The target is a DUF4440 domain-containing protein from Actinomycetes, and the binder is a 63-residue minibinder.

Target sequence: MRENDEVGQVLELERQLQRAETRRDRSRLVALLADDFVEIGASGVVWTKQSILELLGGESTADGIIEVHDLSGRILDVGVVLVQWTSRRSGRRARRSSIWRRTSDGWELVHHQGTPVVDGPPDRTG

Starting design, the first incumbent: MFANLSPRQRRRFERLFREAEEVIEEARRATGSDEAAEVLFEIIRGPGSPEQKLARMEYFLYH

This is the structural model for those sequences.
Amino acid sequence: MRENDEVGQVLELERQLQRAETRRDRSRLVALLADDFVEIGASGVVWTKQSILELLGGESTADGIIEVHDLSGRILDVGVVLVQWTSRRSGRRARRSSIWRRTSDGWELVHHQGTPVVDGPPDRTG
Amino acid sequence: MFANLSPRQRRRFERLFREAEEVIEEARRATGSDEAAEVLFEIIRGPGSPEQKLARMEYFLYH
């Protein structure tokens, strides 16, 4: 399998992880998140695999849809892919970085971090 | 809303609720949508312990 195939696979997994049906699927989350997974949210709050799984104990019909924009990826090392994208939700944007690691069964997410985009005055360079 | 919040949980809820109101208003201005309000109120009224609900609010607002 070529490097482009690996990046493509990981980008698809990143998109899937943002879908409501995946986030409601506990067994899928257990498979996709590394045991040492950490998320640093756009506010700086930290979540672990365990705390994410505890959050998802009930089902929600209101999906907090997160739009995925400018999704790209690159290989950092053998079996390690960095993914970057911009999230948009409820009019708010954040820059996102994820690190995926290859396993015997596929890929697992090791790290996710968001940094809020602070919307300044329009056209602040002009 | 939550029947038995500790003083610490109540302060946390009050902070999160103020932030939620701002997010809801901002979302309405930016998109014309009530989606943020619907999600947050579903969390508050849905299943789970007070601690789980506070954590879900925080995740929705800040991740």

Every structure and verdict below is computed: it reports how a structure prediction model sees the interface, not what a lab has measured.

In terms of binding, is the A36G, E58A mutant an improvement or a regression over the incumbent?

Prediction: a large regression. Ala36 sits on the binder's second helix, close to the target's Ser90 but with little contact. Glu58, on the third helix, lightly touches the target's Val45 and Trp47. With both mutations, the model no longer places the binder confidently, so there are no new contacts to read. One plausible factor is glycine, which makes a helix more flexible, but the pair can't be separated. The incumbent stays.

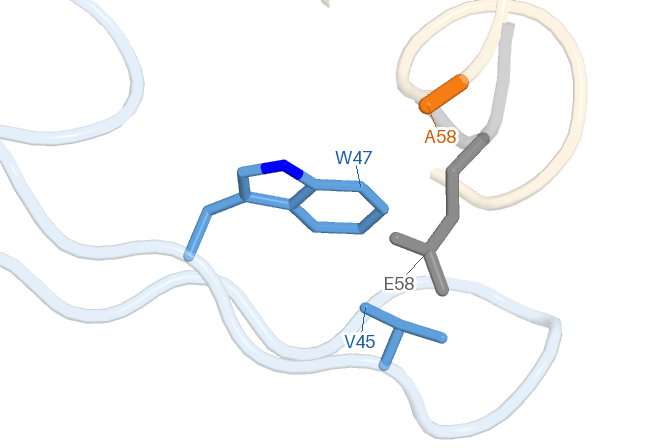
Close-up of E58A, with the old side chain in gray, the new one in orange and the target's Val45 and Trp47 in blue. These views use one predicted model apiece and draw its polar contacts as dashes; a bond that most other predictions lack is treated as absent in the text.

If E26V and E58I were the only differences from the incumbent, would binding remain the same?

Prediction: no, it would decrease. Glu26, on the first helix, only grazes the target's Arg92, and Glu58 again sits beside Val45 and Trp47. Both mutations swap a charged side chain for a greasy one, and the confident placement disappears. Losing a negative charge near Arg92 may hurt, though the contact was slight to begin with. The incumbent is unchanged.

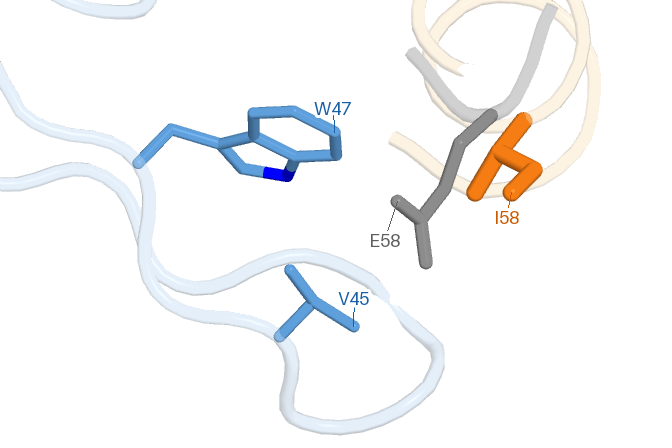
Close-up of E58I beside the target's Val45 and Trp47.

Does T31E undermine what the incumbent already does well against the target?

Prediction: no, it builds on it. Thr31, on the first helix, makes only faint contact with the target's Gly91. Glu31 forms a salt bridge with the target's Arg88, and its side chain also hydrogen-bonds to the backbone of Gly91 and packs against that residue. One backbone hydrogen bond, between the binder's Tyr62 and the target's Ser43, is lost. The likely reason for the gain is charge: an acid now meets a basic residue. This is a single mutation, so the credit is its own, and the T31E mutant becomes the incumbent.

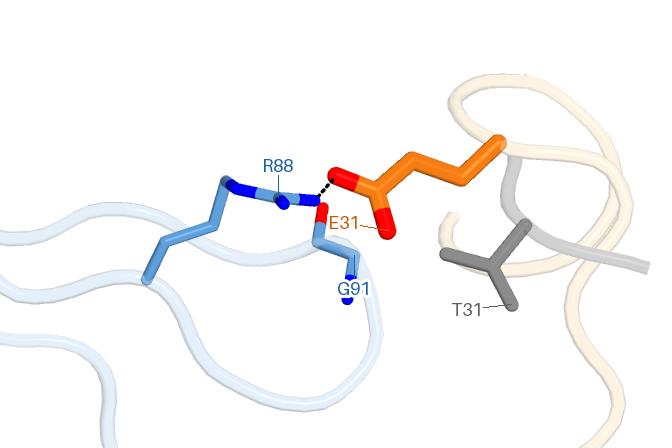
Close-up of T31E with the target's Arg88 and Gly91.

In terms of binding, is the R29I, R56N mutant an improvement or a regression over the incumbent?

Prediction: a large regression. Arg29, on the first helix, has no steady contact with the target, and neither does its isoleucine replacement. Arg56, on the third helix, uses its side chain to hydrogen-bond to the backbone of the target's Leu55. Asn56 scarcely reaches that residue, probably because its side chain is shorter. Elsewhere, Glu31 drops its bond to Gly91's backbone and Glu58 its packing on Val45. The incumbent keeps both arginines.

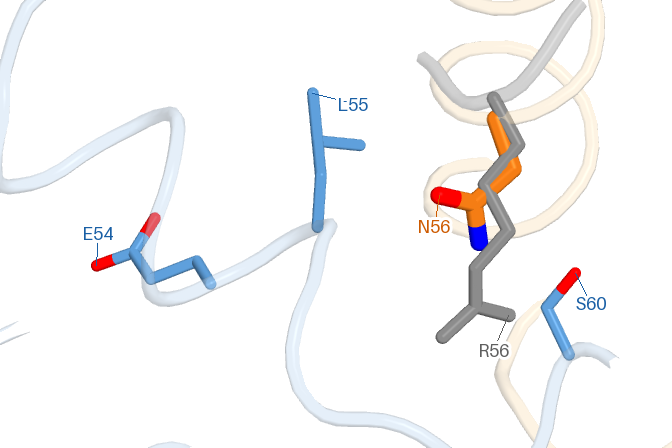
Close-up of R56N near the target's Glu54, Leu55 and Ser60.

If E31D and E35Y were the only differences from the incumbent, would binding remain the same?

Prediction: yes, it would remain about the same. Asp31 loses every steady contact that Glu31 makes, including the salt bridge with Arg88; aspartate carries the same charge on a shorter side chain. On the second helix, Tyr35 still packs on the target's Gly64 but gives up Glu35's hydrogen bond to the backbone of Ile65. Meanwhile the binder's Ala55 and Glu58 settle on Trp47, and Glu58 hydrogen-bonds to Ser43. These gains may offset the losses. With no clear advantage, the mutant doesn't replace the incumbent.

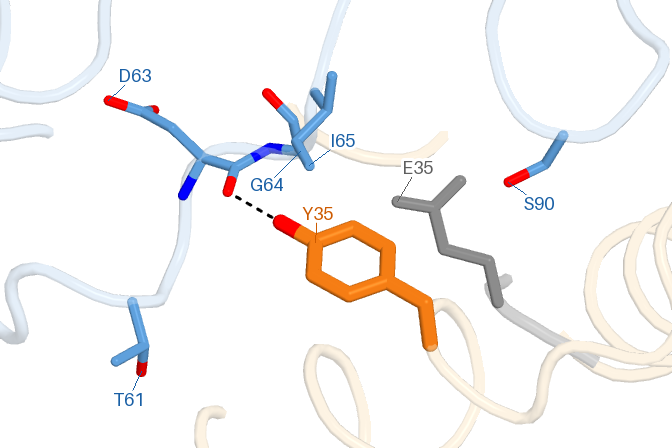
Close-up of E35Y around the target's Thr61, Asp63, Gly64, Ile65 and Ser90.

Does the R29M, Y59M pair undermine what the incumbent already does well against the target?

Prediction: yes, it undermines it. Position 29 touches nothing steadily before or after. Tyr59, on the third helix, packs against the target's Trp47, Ile52, Leu55 and Leu56 and hydrogen-bonds to Arg23. Met59 keeps only Trp47 and Leu55. Glu58 picks up contacts with Ser43 and Trp47, evidently not enough to compensate. Methionine is greasy but lacks the broad, flat ring, which may be why it covers less of this patch. The incumbent holds.

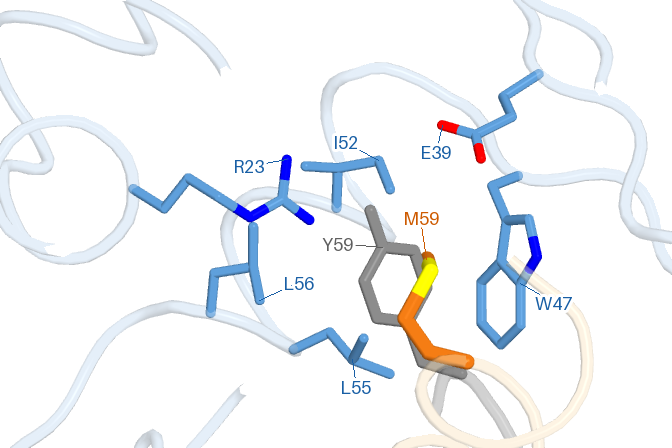
Close-up of Y59M among the target's Arg23, Glu39, Trp47, Ile52, Leu55 and Leu56.

In terms of binding, is the V39I, Y59F mutant an improvement or a regression over the incumbent?

Prediction: an improvement. Phe59 keeps all of Tyr59's packing on Trp47, Ile52, Leu55 and Leu56 while giving up the hydrogen bond to Arg23. On the second helix, Ile39 still packs on the target's Ala62 but loses its contact with Asp63, and Glu35 loses its bond to the backbone of Ile65. The contact list alone doesn't explain the gain. One possible reason is that a ring without a polar hydroxyl suits greasy neighbors better. The two mutations share the credit, and both carry forward in the new incumbent.

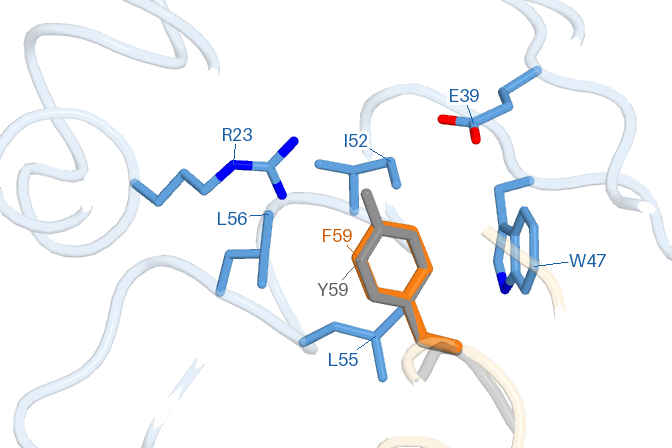
Close-up of Y59F among the target's Arg23, Glu39, Trp47, Ile52, Leu55 and Leu56.

If A30L and E58N were the only differences from the incumbent, would binding remain the same?

Prediction: no, it would decrease, and by a lot. Ala30, on the first helix, sits right by the target's Gly91, and Glu58 packs on Val45. With both replaced, no trustworthy placement remains. Leucine is much larger than alanine and may crowd a tight spot, but the pair hides which mutation does the harm. The incumbent stands.

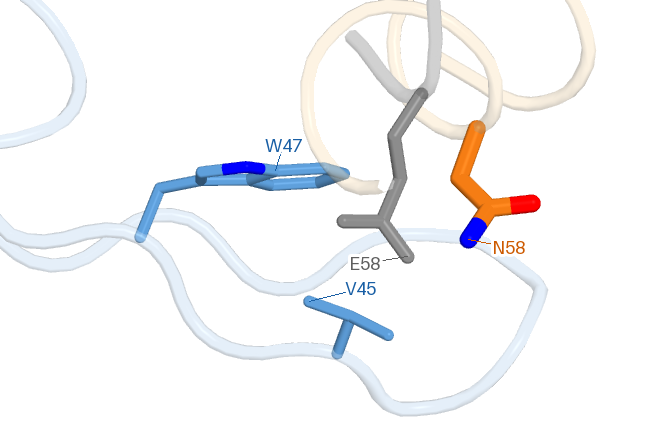
Close-up of E58N beside the target's Val45 and Trp47.

Does the A36N, R56N pair undermine what the incumbent already does well against the target?

Prediction: yes, it undermines it badly. In this incumbent, Arg56 only brushes the target's Glu54, Leu55 and Thr61, and Ala36 is just within reach of Ser90. The mutant has no reliable placement at all. Asparagine tends to be less at home in a helix than alanine, which may matter at position 36, but neither mutation can be blamed alone. The incumbent remains.

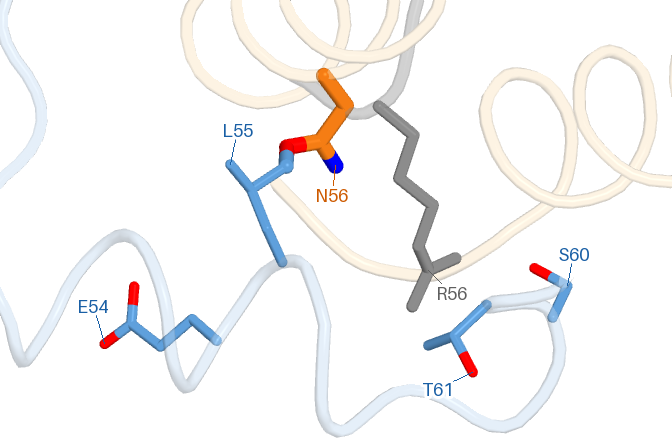
Close-up of R56N near the target's Glu54, Leu55, Ser60 and Thr61.

In terms of binding, is the A27L, Y62M mutant an improvement or a regression over the incumbent?

Prediction: a large regression. Ala27, on the first helix, packs on the target's Ser90. Tyr62, near the end of the third helix, packs on Ala42 and Ser43 and shares a backbone hydrogen bond with Ala42. The model loses its confident placement when both change. A bulky, greasy leucine is probably a poor match for a small, polar serine, though Y62M may contribute as much. The incumbent is kept.

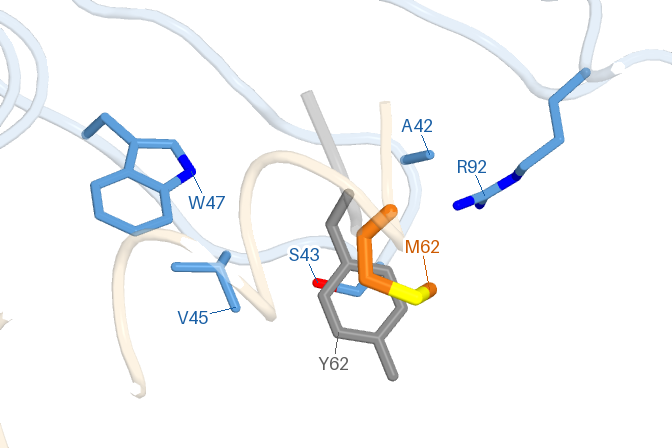
Close-up of Y62M with the target's Ala42, Ser43, Val45, Trp47 and Arg92.

If A27N and F60Y were the only differences from the incumbent, would binding remain the same?

Prediction: no, it would increase. Asn27 still packs on Ser90 and adds a side-chain hydrogen bond to that residue's backbone. On the third helix, Tyr60 keeps Phe60's packing on the target's Arg89, adds packing on Asp63, and hydrogen-bonds to Ser90. Its backbone now bonds to Arg92 as well as Arg89. Arg56 also regains its bond to Leu55's backbone. Both new side chains can hydrogen-bond where the old ones could not, which likely suits this polar stretch. The pair becomes the incumbent, with the credit shared.

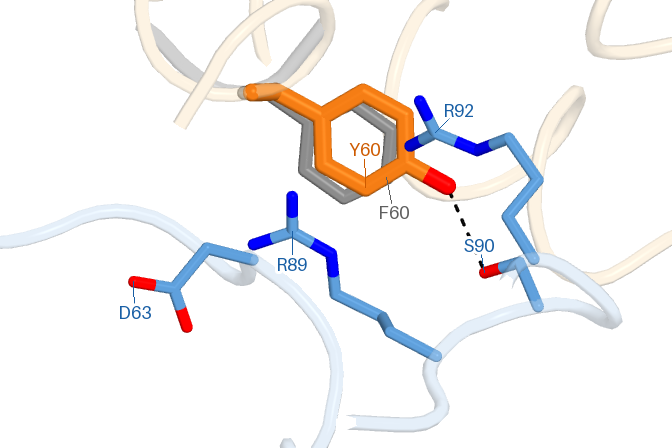
Close-up of F60Y with the target's Asp63, Arg89, Ser90 and Arg92.

Does A30G undermine what the incumbent already does well against the target?

Prediction: yes, it undermines it severely. Position 30 has no steady target contact with either residue, yet its neighbors on the first helix suffer: Val23 comes off Arg92, Asn27 stops packing on Ser90, and Glu31 loses its bond to Gly91's backbone. Ser33 and Glu35 gain some contacts with Ser90 and Gly64. Glycine probably loosens the helix that presents those neighbors. The incumbent keeps Ala30.

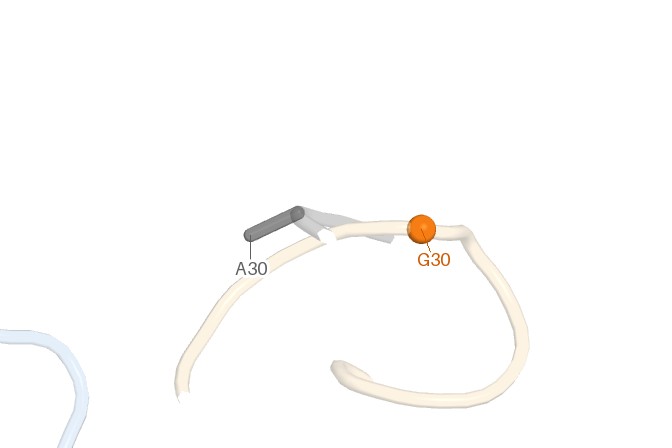
Close-up of A30G, with the old binder laid onto the new pose and no target residue close enough to be drawn.

In terms of binding, is the R56F, H63K mutant an improvement or a regression over the incumbent?

Prediction: a large regression. Phe56 packs on the target's Leu55 and Thr61 but can't make Arg56's side-chain hydrogen bond to Leu55's backbone. His63, at the binder's tail, hydrogen-bonds to Glu39 and packs on Glu39 and Trp47. Lys63 forms a salt bridge with Glu39 but leaves Trp47 and sits near two target arginines, Arg23 and Arg96. That repulsion between like charges may be part of the cost. The incumbent is untouched.

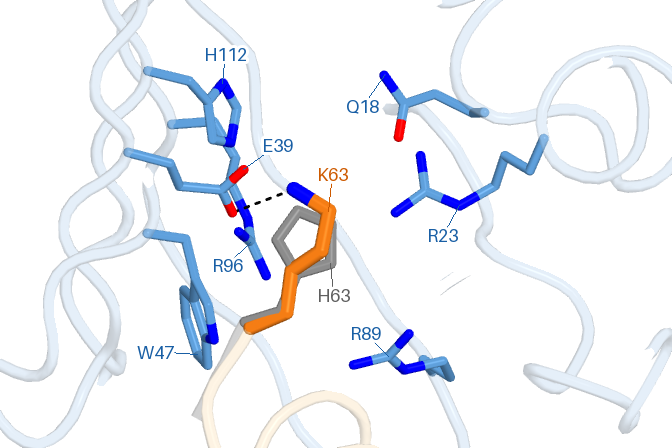
Close-up of H63K around the target's Gln18, Arg23, Glu39, Trp47, Arg89, Arg96 and His112.

If Y60E were the only difference from the incumbent, would binding remain the same?

Prediction: no, it would decrease. Glu60 gains salt bridges with the target's Arg89 and Arg92, yet loses Tyr60's packing on Asp63, its hydrogen bond to Ser90 and a backbone bond to Arg92. The new charge attracts the arginines but probably sits badly near Asp63, which is also negative. Tyr60 stays in the incumbent.

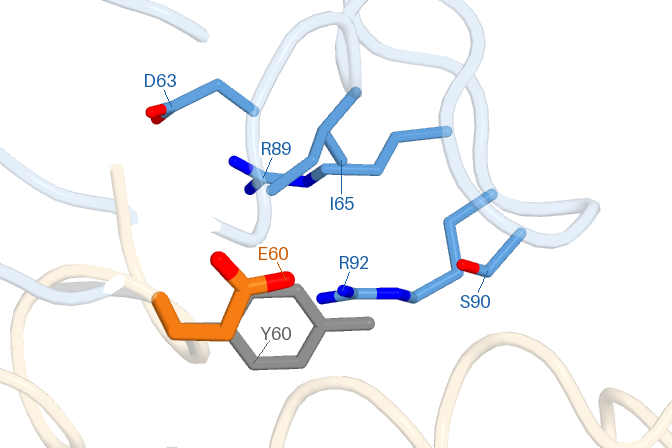
Close-up of Y60E with the target's Asp63, Ile65, Arg89, Ser90 and Arg92.

Does the F59Y, Y62H pair undermine what the incumbent already does well against the target?

Prediction: yes, it undermines it. Tyr59 keeps Phe59's packing and adds Leu56, so lost contact there isn't the problem. His62 keeps the backbone bond to Ala42 and the packing on Ser43, but no longer packs on Ala42. Arg56 loses its bond to Leu55's backbone, while Glu35 and Pro47 gain contacts with Ser90 and Ser60. Histidine's smaller ring may cover less here, but the two mutations can't be told apart. The incumbent survives.

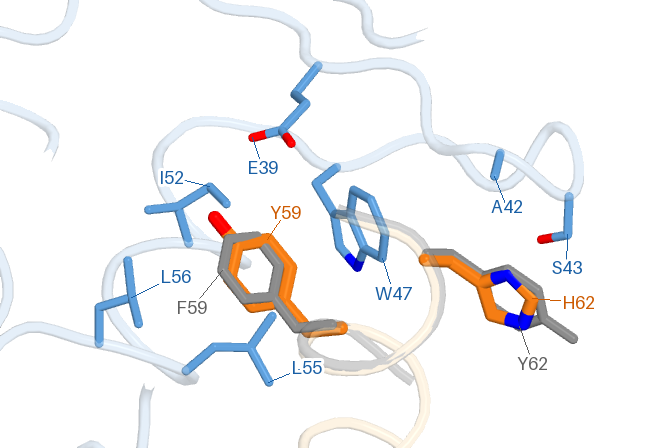
Close-up of F59Y and Y62H with the target's Glu39, Ala42, Ser43, Trp47, Ile52, Leu55 and Leu56.

In terms of binding, is the E31W, I39H mutant an improvement or a regression over the incumbent?

Prediction: a regression. Trp31 still packs on the target's Arg88 and Gly91 but loses the salt bridge and the hydrogen bond that Glu31 makes. His39 holds on to Gly64 and gives up Ala62 and Asp63. Tryptophan has no negative charge to offer Arg88, a likely part of the loss, with I39H possibly adding to it. The incumbent keeps Glu31 and Ile39.

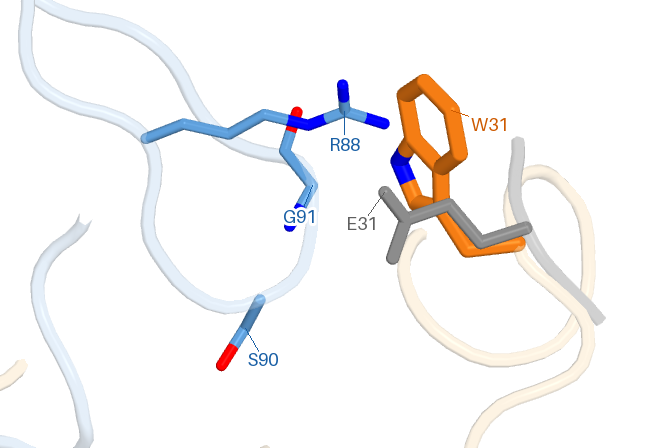
Close-up of E31W with the target's Arg88, Ser90 and Gly91.

If E58L and L61I were the only differences from the incumbent, would binding remain the same?

Prediction: no, it would decrease. Leu58 has only a loose touch on Val45 and Trp47, where Glu58 packs steadily on Val45. Ile61 keeps Leu61's backbone hydrogen bond to Arg92, and Tyr62 gains packing on Val45. The contacts change little and don't fully explain the drop. The incumbent stays as it is.

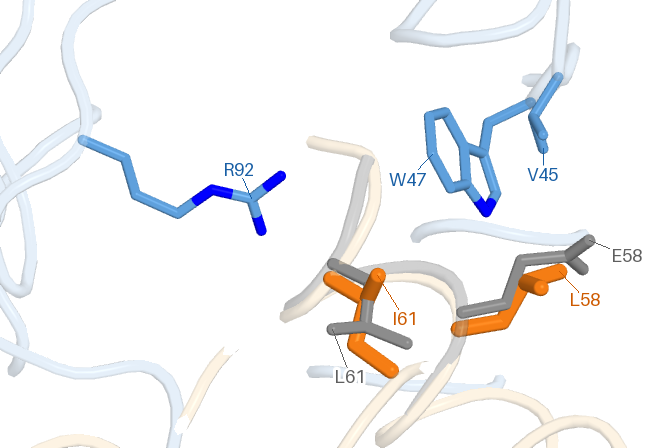
Close-up of E58L and L61I with the target's Val45, Trp47 and Arg92.

That leaves the mutant carrying A27N, T31E, V39I, Y59F and F60Y as the overall best, predicted to be far better than the starting design: MFANLSPRQRRRFERLFREAEEVIEENRRAEGSDEAAEILFEIIRGPGSPEQKLARMEFYLYH

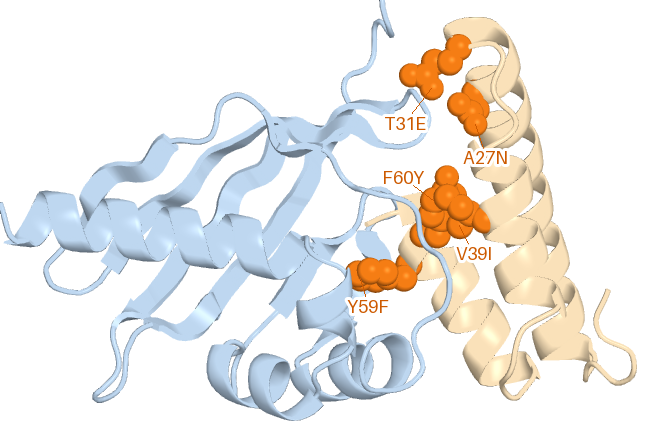
The whole final complex, with the target in pale blue, the binder in pale orange and the side chains that differ from the start as orange spheres.

What does this target want from a binder? The predictions favor a first helix that meets the Arg88 to Gly91 stretch with polar or charged groups. Glutamate at 31 is the clearest lesson, since T31E wins alone. Asparagine suits 27, though it arrives together with F60Y. Position 30 should stay alanine: glycine alone is costly, and leucine fares badly in a pair.

On the third helix, position 59 calls for a flat aromatic ring against Trp47, Ile52 and Leu55, with phenylalanine apparently preferred to tyrosine and methionine a poor substitute. Position 60 favors tyrosine, which combines a ring with hydrogen bonding; glutamate is worse there even with its salt bridges. Arginine at 56, tyrosine at 62 and histidine at 63 are best left alone, as is glutamate at 58, although their replacements are only ever tried in pairs. On the second helix, a greasy isoleucine at 39 and a small alanine at 36 look favorable, with the same caution.

The predictions advise against glycine within the helices, bulky greasy side chains facing Ser90 and Gly91, and extra positive charge near Arg23 and Arg96. They also suggest that a new salt bridge is no bargain if it costs a well-packed ring.